Nanobody variants against an HxlR-type helix-turn-helix protein

The target is an HTH hxlR-type domain-containing protein from Paenibacillaceae.

Target sequence: MVYNVGKKRGDPMPVQLNECPVEVVISSLSGRWKIPIYRYLYNNNQPVRYSALLRHLPSISKKVLTEQLRELERDGIVERKSYPEPRPKVEYTLTSTGRSMIGFLDKISEWGMKHMLSQKEAQKS

Starting nanobody, numbered sequentially along its chain: QVQLVESGGGLVQAGGSLRLSCAASGSFLFEIAMGWYRQAPGKQRELVAAIDLFFKTIYGDFVKGRFTISRGNAKNTVYLQMNSLSVEDTAVYYCAALVVLPDGSVRMYWGQGTQVTVSS

Here is the predicted structure of the unmutated complex.
Amino acid sequence: MVYNVGKKRGDPMPVQLNECPVEVVISSLSGRWKIPIYRYLYNNNQPVRYSALLRHLPSISKKVLTEQLRELERDGIVERKSYPEPRPKVEYTLTSTGRSMIGFLDKISEWGMKHMLSQKEAQKS
Amino acid sequence: QVQLVESGGGLVQAGGSLRLSCAASGSFLFEIAMGWYRQAPGKQRELVAAIDLFFKTIYGDFVKGRFTISRGNAKNTVYLQMNSLSVEDTAVYYCAALVVLPDGSVRMYWGQGTQVTVSS
Repeated sequence: MVYNVGKKRGDPMPVQLNECPVEVVISSLSGRWKIPIYRYLYNNNQPVRYSALLRHLPSISKKVLTEQLRELERDGIVERKSYPEPRPKVEYTLTSTGRSMIGFLDKISEWGMKHMLSQKEAQKS
Repeated sequence: QVQLVESGGGLVQAGGSLRLSCAASGSFLFEIAMGWYRQAPGKQRELVAAIDLFFKTIYGDFVKGRFTISRGNAKNTVYLQMNSLSVEDTAVYYCAALVVLPDGSVRMYWGQGTQVTVSS
């Protein structure tokens, strides 16, 4: 049995045992807007229209929003719901996998802000 | 490598406004938080504002509602809108980013600083 931690969807199997699962999870949320989109979807508990996402994230362009949503869908974090109605309706929601990520994301946020508050001097990289 | 490039500093009269910007570039997975610090001569560096991956913000007590940190549409860019500036705001302002690197480690990166001078 092999464990795939590749950063790109569709990588062939098998993969080496030394790949890092943490890196895979973090990579799935890499992008300026993925975490803000996630947070908005998490807080709503109901499917959200594309237009509502665009309004709620007023600095985001349509092109960027569409690209970010496609990547989140590809990675299994968000699902796109399409309804057969007189006018087509497309909505987005978190998958069960996506929703389960909130616990560690909140901890990352808490840790990061405490770290920013503790800085006293410039660090060399 | 990660680099932060600041812009927008300069000389402004008391009561005026400036907008600082900072762009992060390089090889990293994402930023946990980005922020602005300042250091006046003879003083320790102090936090001005920070914004995290959920767009939550914190400000230094001295800001008193005058400054606003925000993220831009551009990749890995943050802004600091500074209003109602006073002489006490004169300092070198540094951008900082707390990022996750490709190897999973977490590092703090700093810009070179941009001078803000407020004349009375």

Nothing here is measured in a lab: every structure is a prediction, and every effect is judged from the computed interface.

Can the nanobody mutations Asp52→Tyr and Tyr109→Ala be regarded as beneficial for engaging the target?

Result: No, they are predicted to be highly detrimental, leaving no reliable pose. Asp52 in CDR2 hydrogen-bonds to target Ser109 and rests against Met113, where a bulky ring may not fit. The binder's Tyr109 in CDR3 has no steady target contact, though it could support its loop.

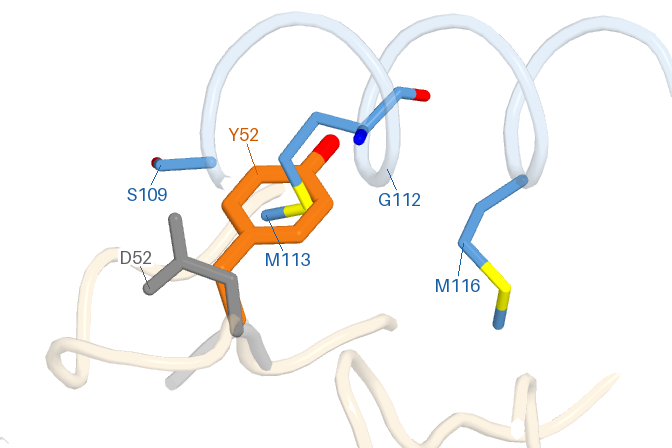
Asp52→Tyr overlaid on the earlier pose, with the old side chain gray, the new one orange, and target Ser109, Gly112, Met113 and Met116 blue. Throughout, dashed lines are the polar contacts of just the one model drawn; the text counts only contacts that most of the models share.

Should the candidate with Leu53→Phe and Ile58→Lys, both in CDR2, be considered a gain-of-binding variant?

Result: Yes, it gains predicted binding and becomes the current lead. Phe53 keeps leucine's contacts with target Ile35 and Ser109 and adds Leu105 and Ile108, plausibly filling this hydrophobic patch better. Lys58, like isoleucine, lies against target Met113 and Leu117. Elsewhere, binder Lys56 gains a salt bridge to target Asp106, Asn73 a hydrogen bond to the backbone of target His56, and Ala74 a contact with target Trp33. Neither mutation can be credited alone.

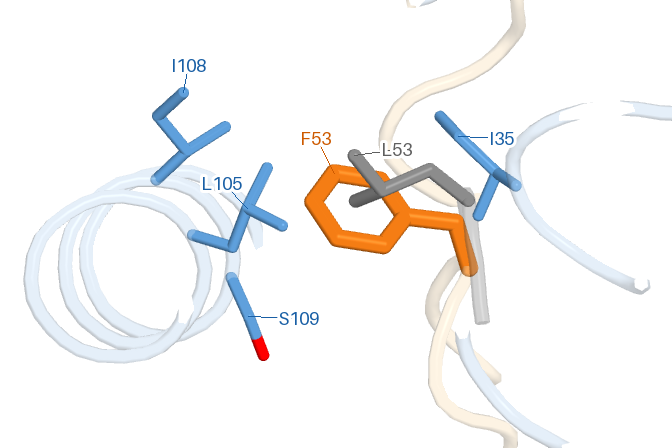
Leu53→Phe among target Ile35, Leu105, Ile108 and Ser109.

Do Gly35→Val in CDR1 and Val106→Tyr in CDR3 leave binding unchanged?

Result: No, predicted binding falls sharply, and the pose becomes uncertain. In the current lead, Gly35 just grazes target Met116, while Val106 meets target Trp111. Both replacements add bulk, which may crowd the interface or the nanobody's own fold.

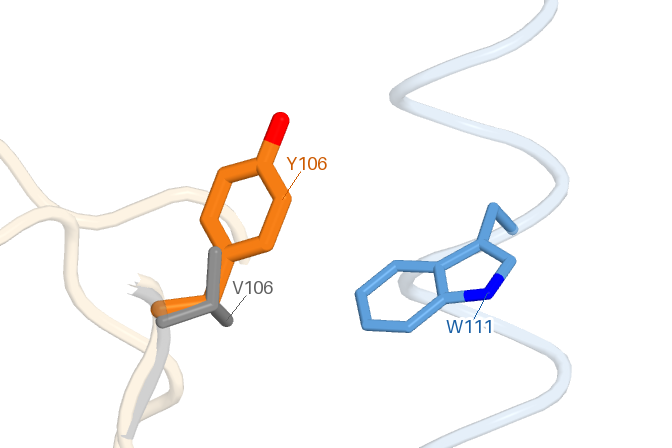
Val106→Tyr overlaid on the earlier pose beside target Trp111.

Can Phe30→Trp in CDR1 with Lys56→Pro in CDR2 be regarded as beneficial?

Result: No, the pair is computed to be very harmful, with no dependable placement. Tryptophan enlarges the ring that touches target Ile35. Proline removes the charge that pairs with target Asp106 and may also distort the backbone.

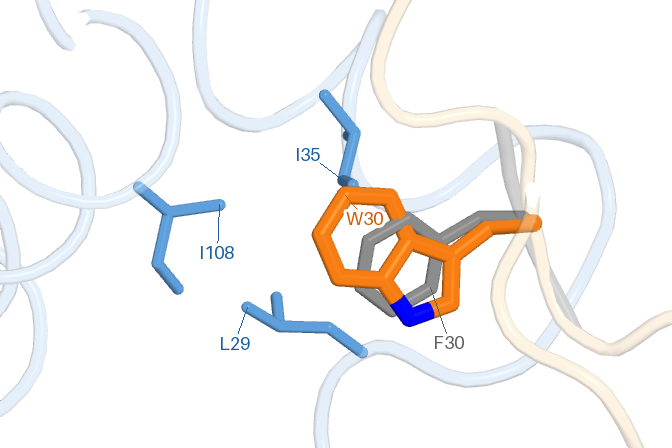
Phe30→Trp overlaid on the earlier pose near target Leu29, Ile35 and Ile108.

Should Phe55→His with Lys58→Pro, both in CDR2, count as a gain of binding?

Result: No, the predicted loss is large, and no clear pose emerges. Phe55 leans on target Arg39, and Lys58 spans target Met113 and Leu117. Histidine offers a smaller, more polar ring, while proline lacks lysine's reach and may disturb its strand.

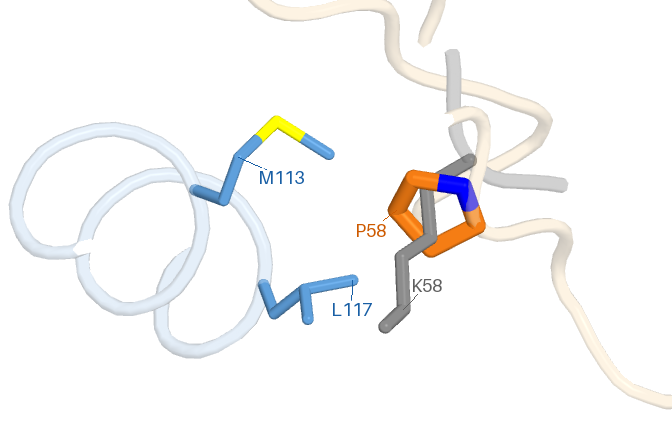
Lys58→Pro beside target Met113 and Leu117.

Does the CDR2 pair Ala50→Met and Asp52→His leave binding unchanged?

Result: No, modelled binding drops steeply, without a settled pose. Ala50 sits against target Met113 and Met116, and Asp52 bonds to target Ser109. Larger side chains may hold the nanobody away from this helix.

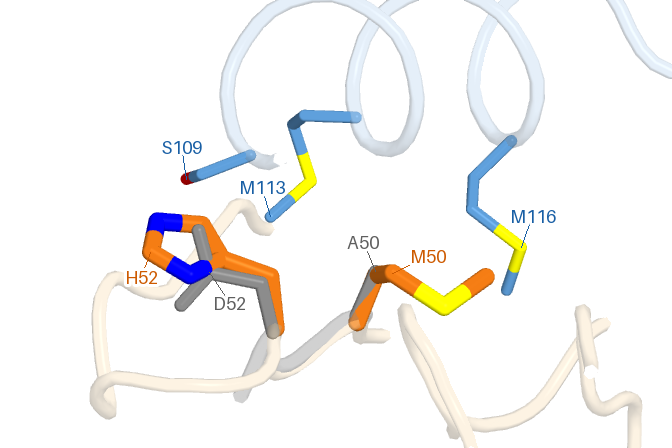
Asp52→His and Ala50→Met overlaid on the earlier pose near target Ser109, Met113 and Met116.

Are Phe30→Met and Phe53→Trp beneficial for engaging the target?

Result: No, they are predicted to be strongly detrimental, and the binder cannot be placed reliably. Methionine removes the ring beside target Ile35. Tryptophan may be too large for the space Phe53 occupies among target Ile35, Leu105, Ile108 and Ser109.

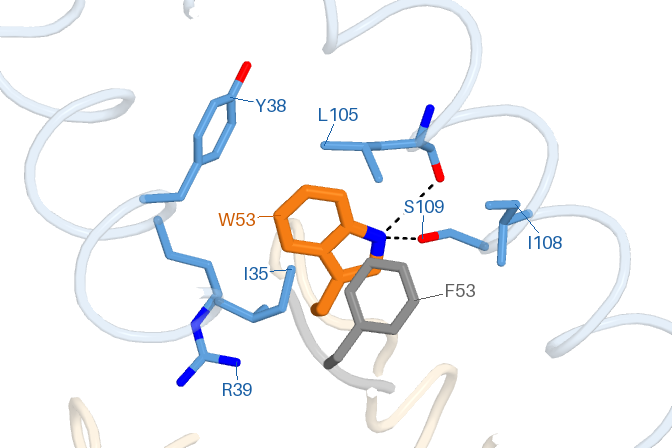
Phe53→Trp with target Ile35, Tyr38, Arg39, Leu105, Ile108 and Ser109.

Should Phe30→Gly with Phe54→Lys be considered a gain-of-binding candidate?

Result: No, it loses much of its predicted binding and has no trustworthy pose. Glycine leaves no side chain to meet target Ile35. Phe54 in CDR2 nestles among target Tyr38, Arg39, Ile102 and Leu105, where hydrophobic neighbours and a positive charge probably suit lysine poorly.

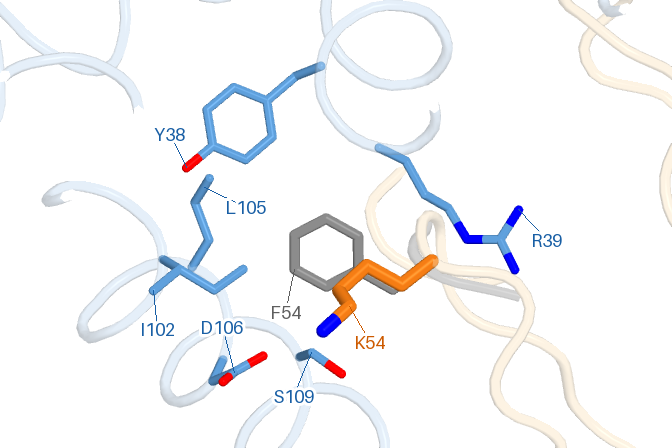
Phe54→Lys overlaid on the earlier pose near target Tyr38, Arg39, Ile102 and Leu105.

Do Asp52→Gly and Phe55→Asp leave binding as it is?

Result: No, computed binding goes far down, with the pose unresolved. Glycine cannot supply the side-chain hydrogen bond to target Ser109. Asp55 could in principle pair with target Arg39, but any such attraction apparently fails to offset losing that bond and the Phe55 ring.

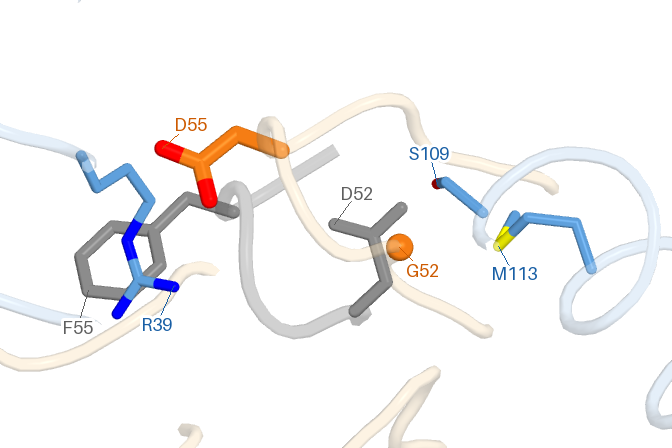
Asp52→Gly and Phe55→Asp with target Arg39, Ser109 and Met113.

Can Phe53→Ile with Phe55→Met be regarded as beneficial?

Result: No, the prediction is detrimental, although a pose survives. Ile53 gives up the ring's hydrophobic contacts, making a backbone hydrogen bond to target Arg39 instead, and Met55 only brushes that arginine. Binder Asn73 also loses its bond to target His56. Reduced packing is a plausible cause.

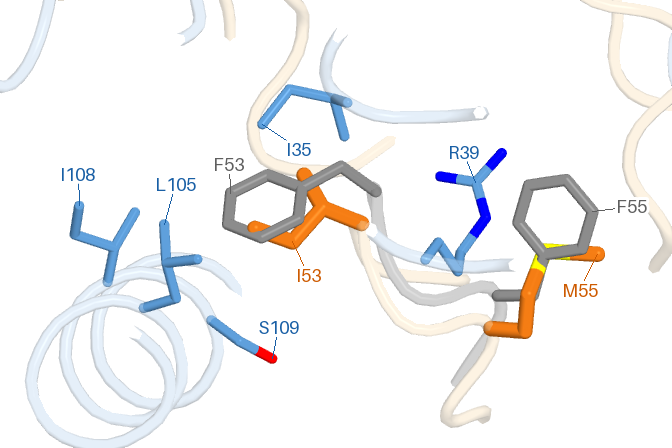
Phe53→Ile and Phe55→Met with target Ile35, Arg39, Leu105, Ile108 and Ser109.

Should Phe30→Leu with Ala50→Gly count as a gain of binding?

Result: No, a heavy loss is predicted, with no convincing pose. Both mutations trim nonpolar surface, the first against target Ile35 and the second against target Met113 and Met116. Glycine may also loosen its strand.

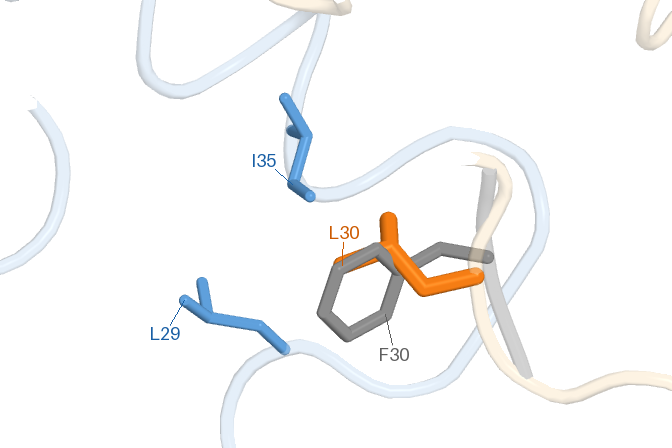
Phe30→Leu overlaid on the earlier pose near target Leu29 and Ile35.

Do Phe54→Leu and Gly104→Leu leave binding unchanged?

Result: No, predicted binding goes up, and both join the current lead. Leu54 stays against target Leu105, trading Tyr38, Arg39 and Ile102 for Ser109. In CDR3, where Gly104 has no steady contact, Leu104 reaches target Glu23. The gain could reflect this added surface, a better fit at position 54, or both.

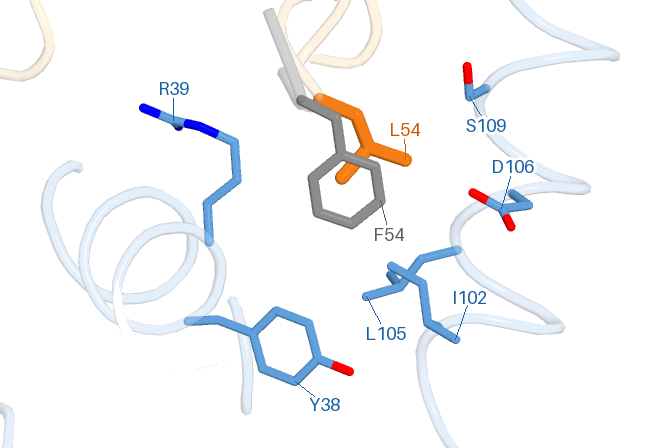
Phe54→Leu with target Tyr38, Arg39, Ile102, Leu105, Asp106 and Ser109.

Are Phe53→Met and Leu98→Thr beneficial for engaging the target?

Result: No, they are expected to be very damaging, and the pose is uncertain. Flexible methionine replaces the ring lodged against target Ile35, Leu105 and Ile108. In CDR3, the shorter, polar threonine may cover target Gly112 and His115 less well than Leu98 does.

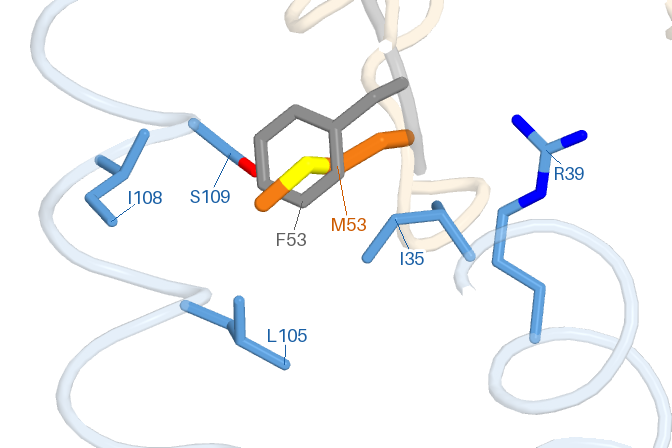
Phe53→Met with target Ile35, Arg39, Leu105, Ile108 and Ser109.

Should Leu29→Asn with Ile32→Val, both in CDR1, be considered a gain-of-binding candidate?

Result: Yes, it gains modelled binding and becomes the current lead. Asn29 keeps leucine's contact with target Ser30 and its backbone hydrogen bond with target Gly31. Val32 only skims target Ile108 and Gly112, whereas isoleucine rests on Ile108. These local contacts do not explain the gain, but a shift elsewhere might. Binder Phe53 and Asn73 gain backbone hydrogen bonds to target Arg39, and Asn73 settles against target His56, although Phe30 leaves target Ile35.

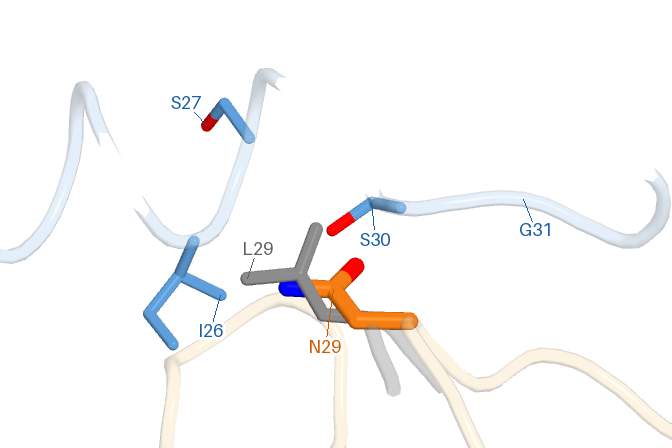
Leu29→Asn beside target Ile26, Ser27, Ser30 and Gly31.

Do Asp52→Gly and Leu54→Pro leave binding unchanged?

Result: No, predicted binding plunges, leaving no credible pose. Glycine again removes the side chain bonded to target Ser109. Leu54 now touches target Ile102, Leu105, Asp106 and Ser109, and proline may both shrink that contact and bend CDR2.

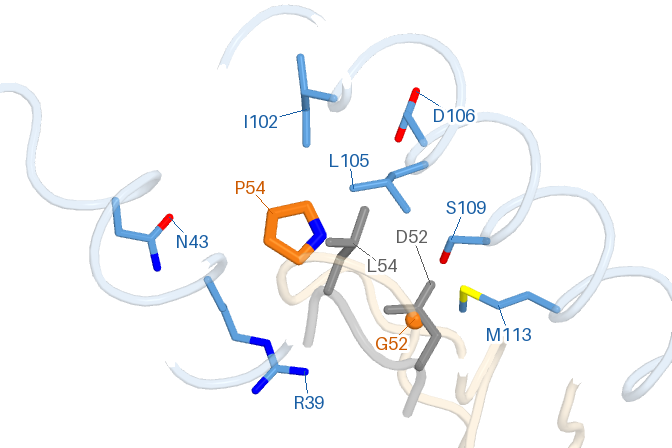
Leu54→Pro and Asp52→Gly near target Ile102, Leu105, Asp106, Ser109 and Met113.

The best candidate overall carries Leu29→Asn, Ile32→Val, Leu53→Phe, Phe54→Leu, Ile58→Lys and Gly104→Leu. Its interface is confidently predicted and ranks far above that of the starting nanobody.

Its sequence: QVQLVESGGGLVQAGGSLRLSCAASGSFNFEVAMGWYRQAPGKQRELVAAIDFLFKTKYGDFVKGRFTISRGNAKNTVYLQMNSLSVEDTAVYYCAALVVLPDLSVRMYWGQGTQVTVSS

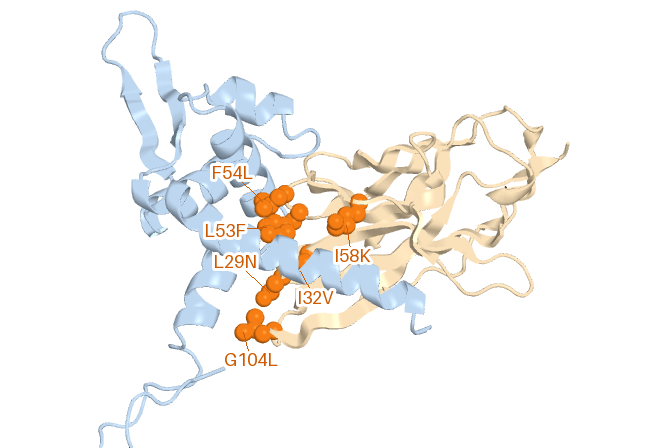
The whole final complex, with the target pale blue, the binder pale orange, and side chains that differ from the start as orange spheres.

What does this target want from a binder? The predictions favor a CDR2 fitted closely to its helices: small Ala50 against target Met113 and Met116, Asp52 bonded to target Ser109, and Phe53 and Leu54 on the hydrophobic surface around target Leu105. Alongside them, Phe55 offers a ring to target Arg39, Lys56 a positive charge to target Asp106, and Lys58 a long side chain to target Met113 and Leu117. The favored design also keeps aromatic Phe30 in CDR1 and nonpolar Leu98, Leu104 and Val106 in CDR3.

The predictions disfavor candidates that put proline in CDR2, replace Phe30, Asp52, Phe53 or Phe55, resize Ala50, add charge at 54, or add bulk at 35 and 106. Because the mutations all come in pairs, each preference at a single position remains an inference.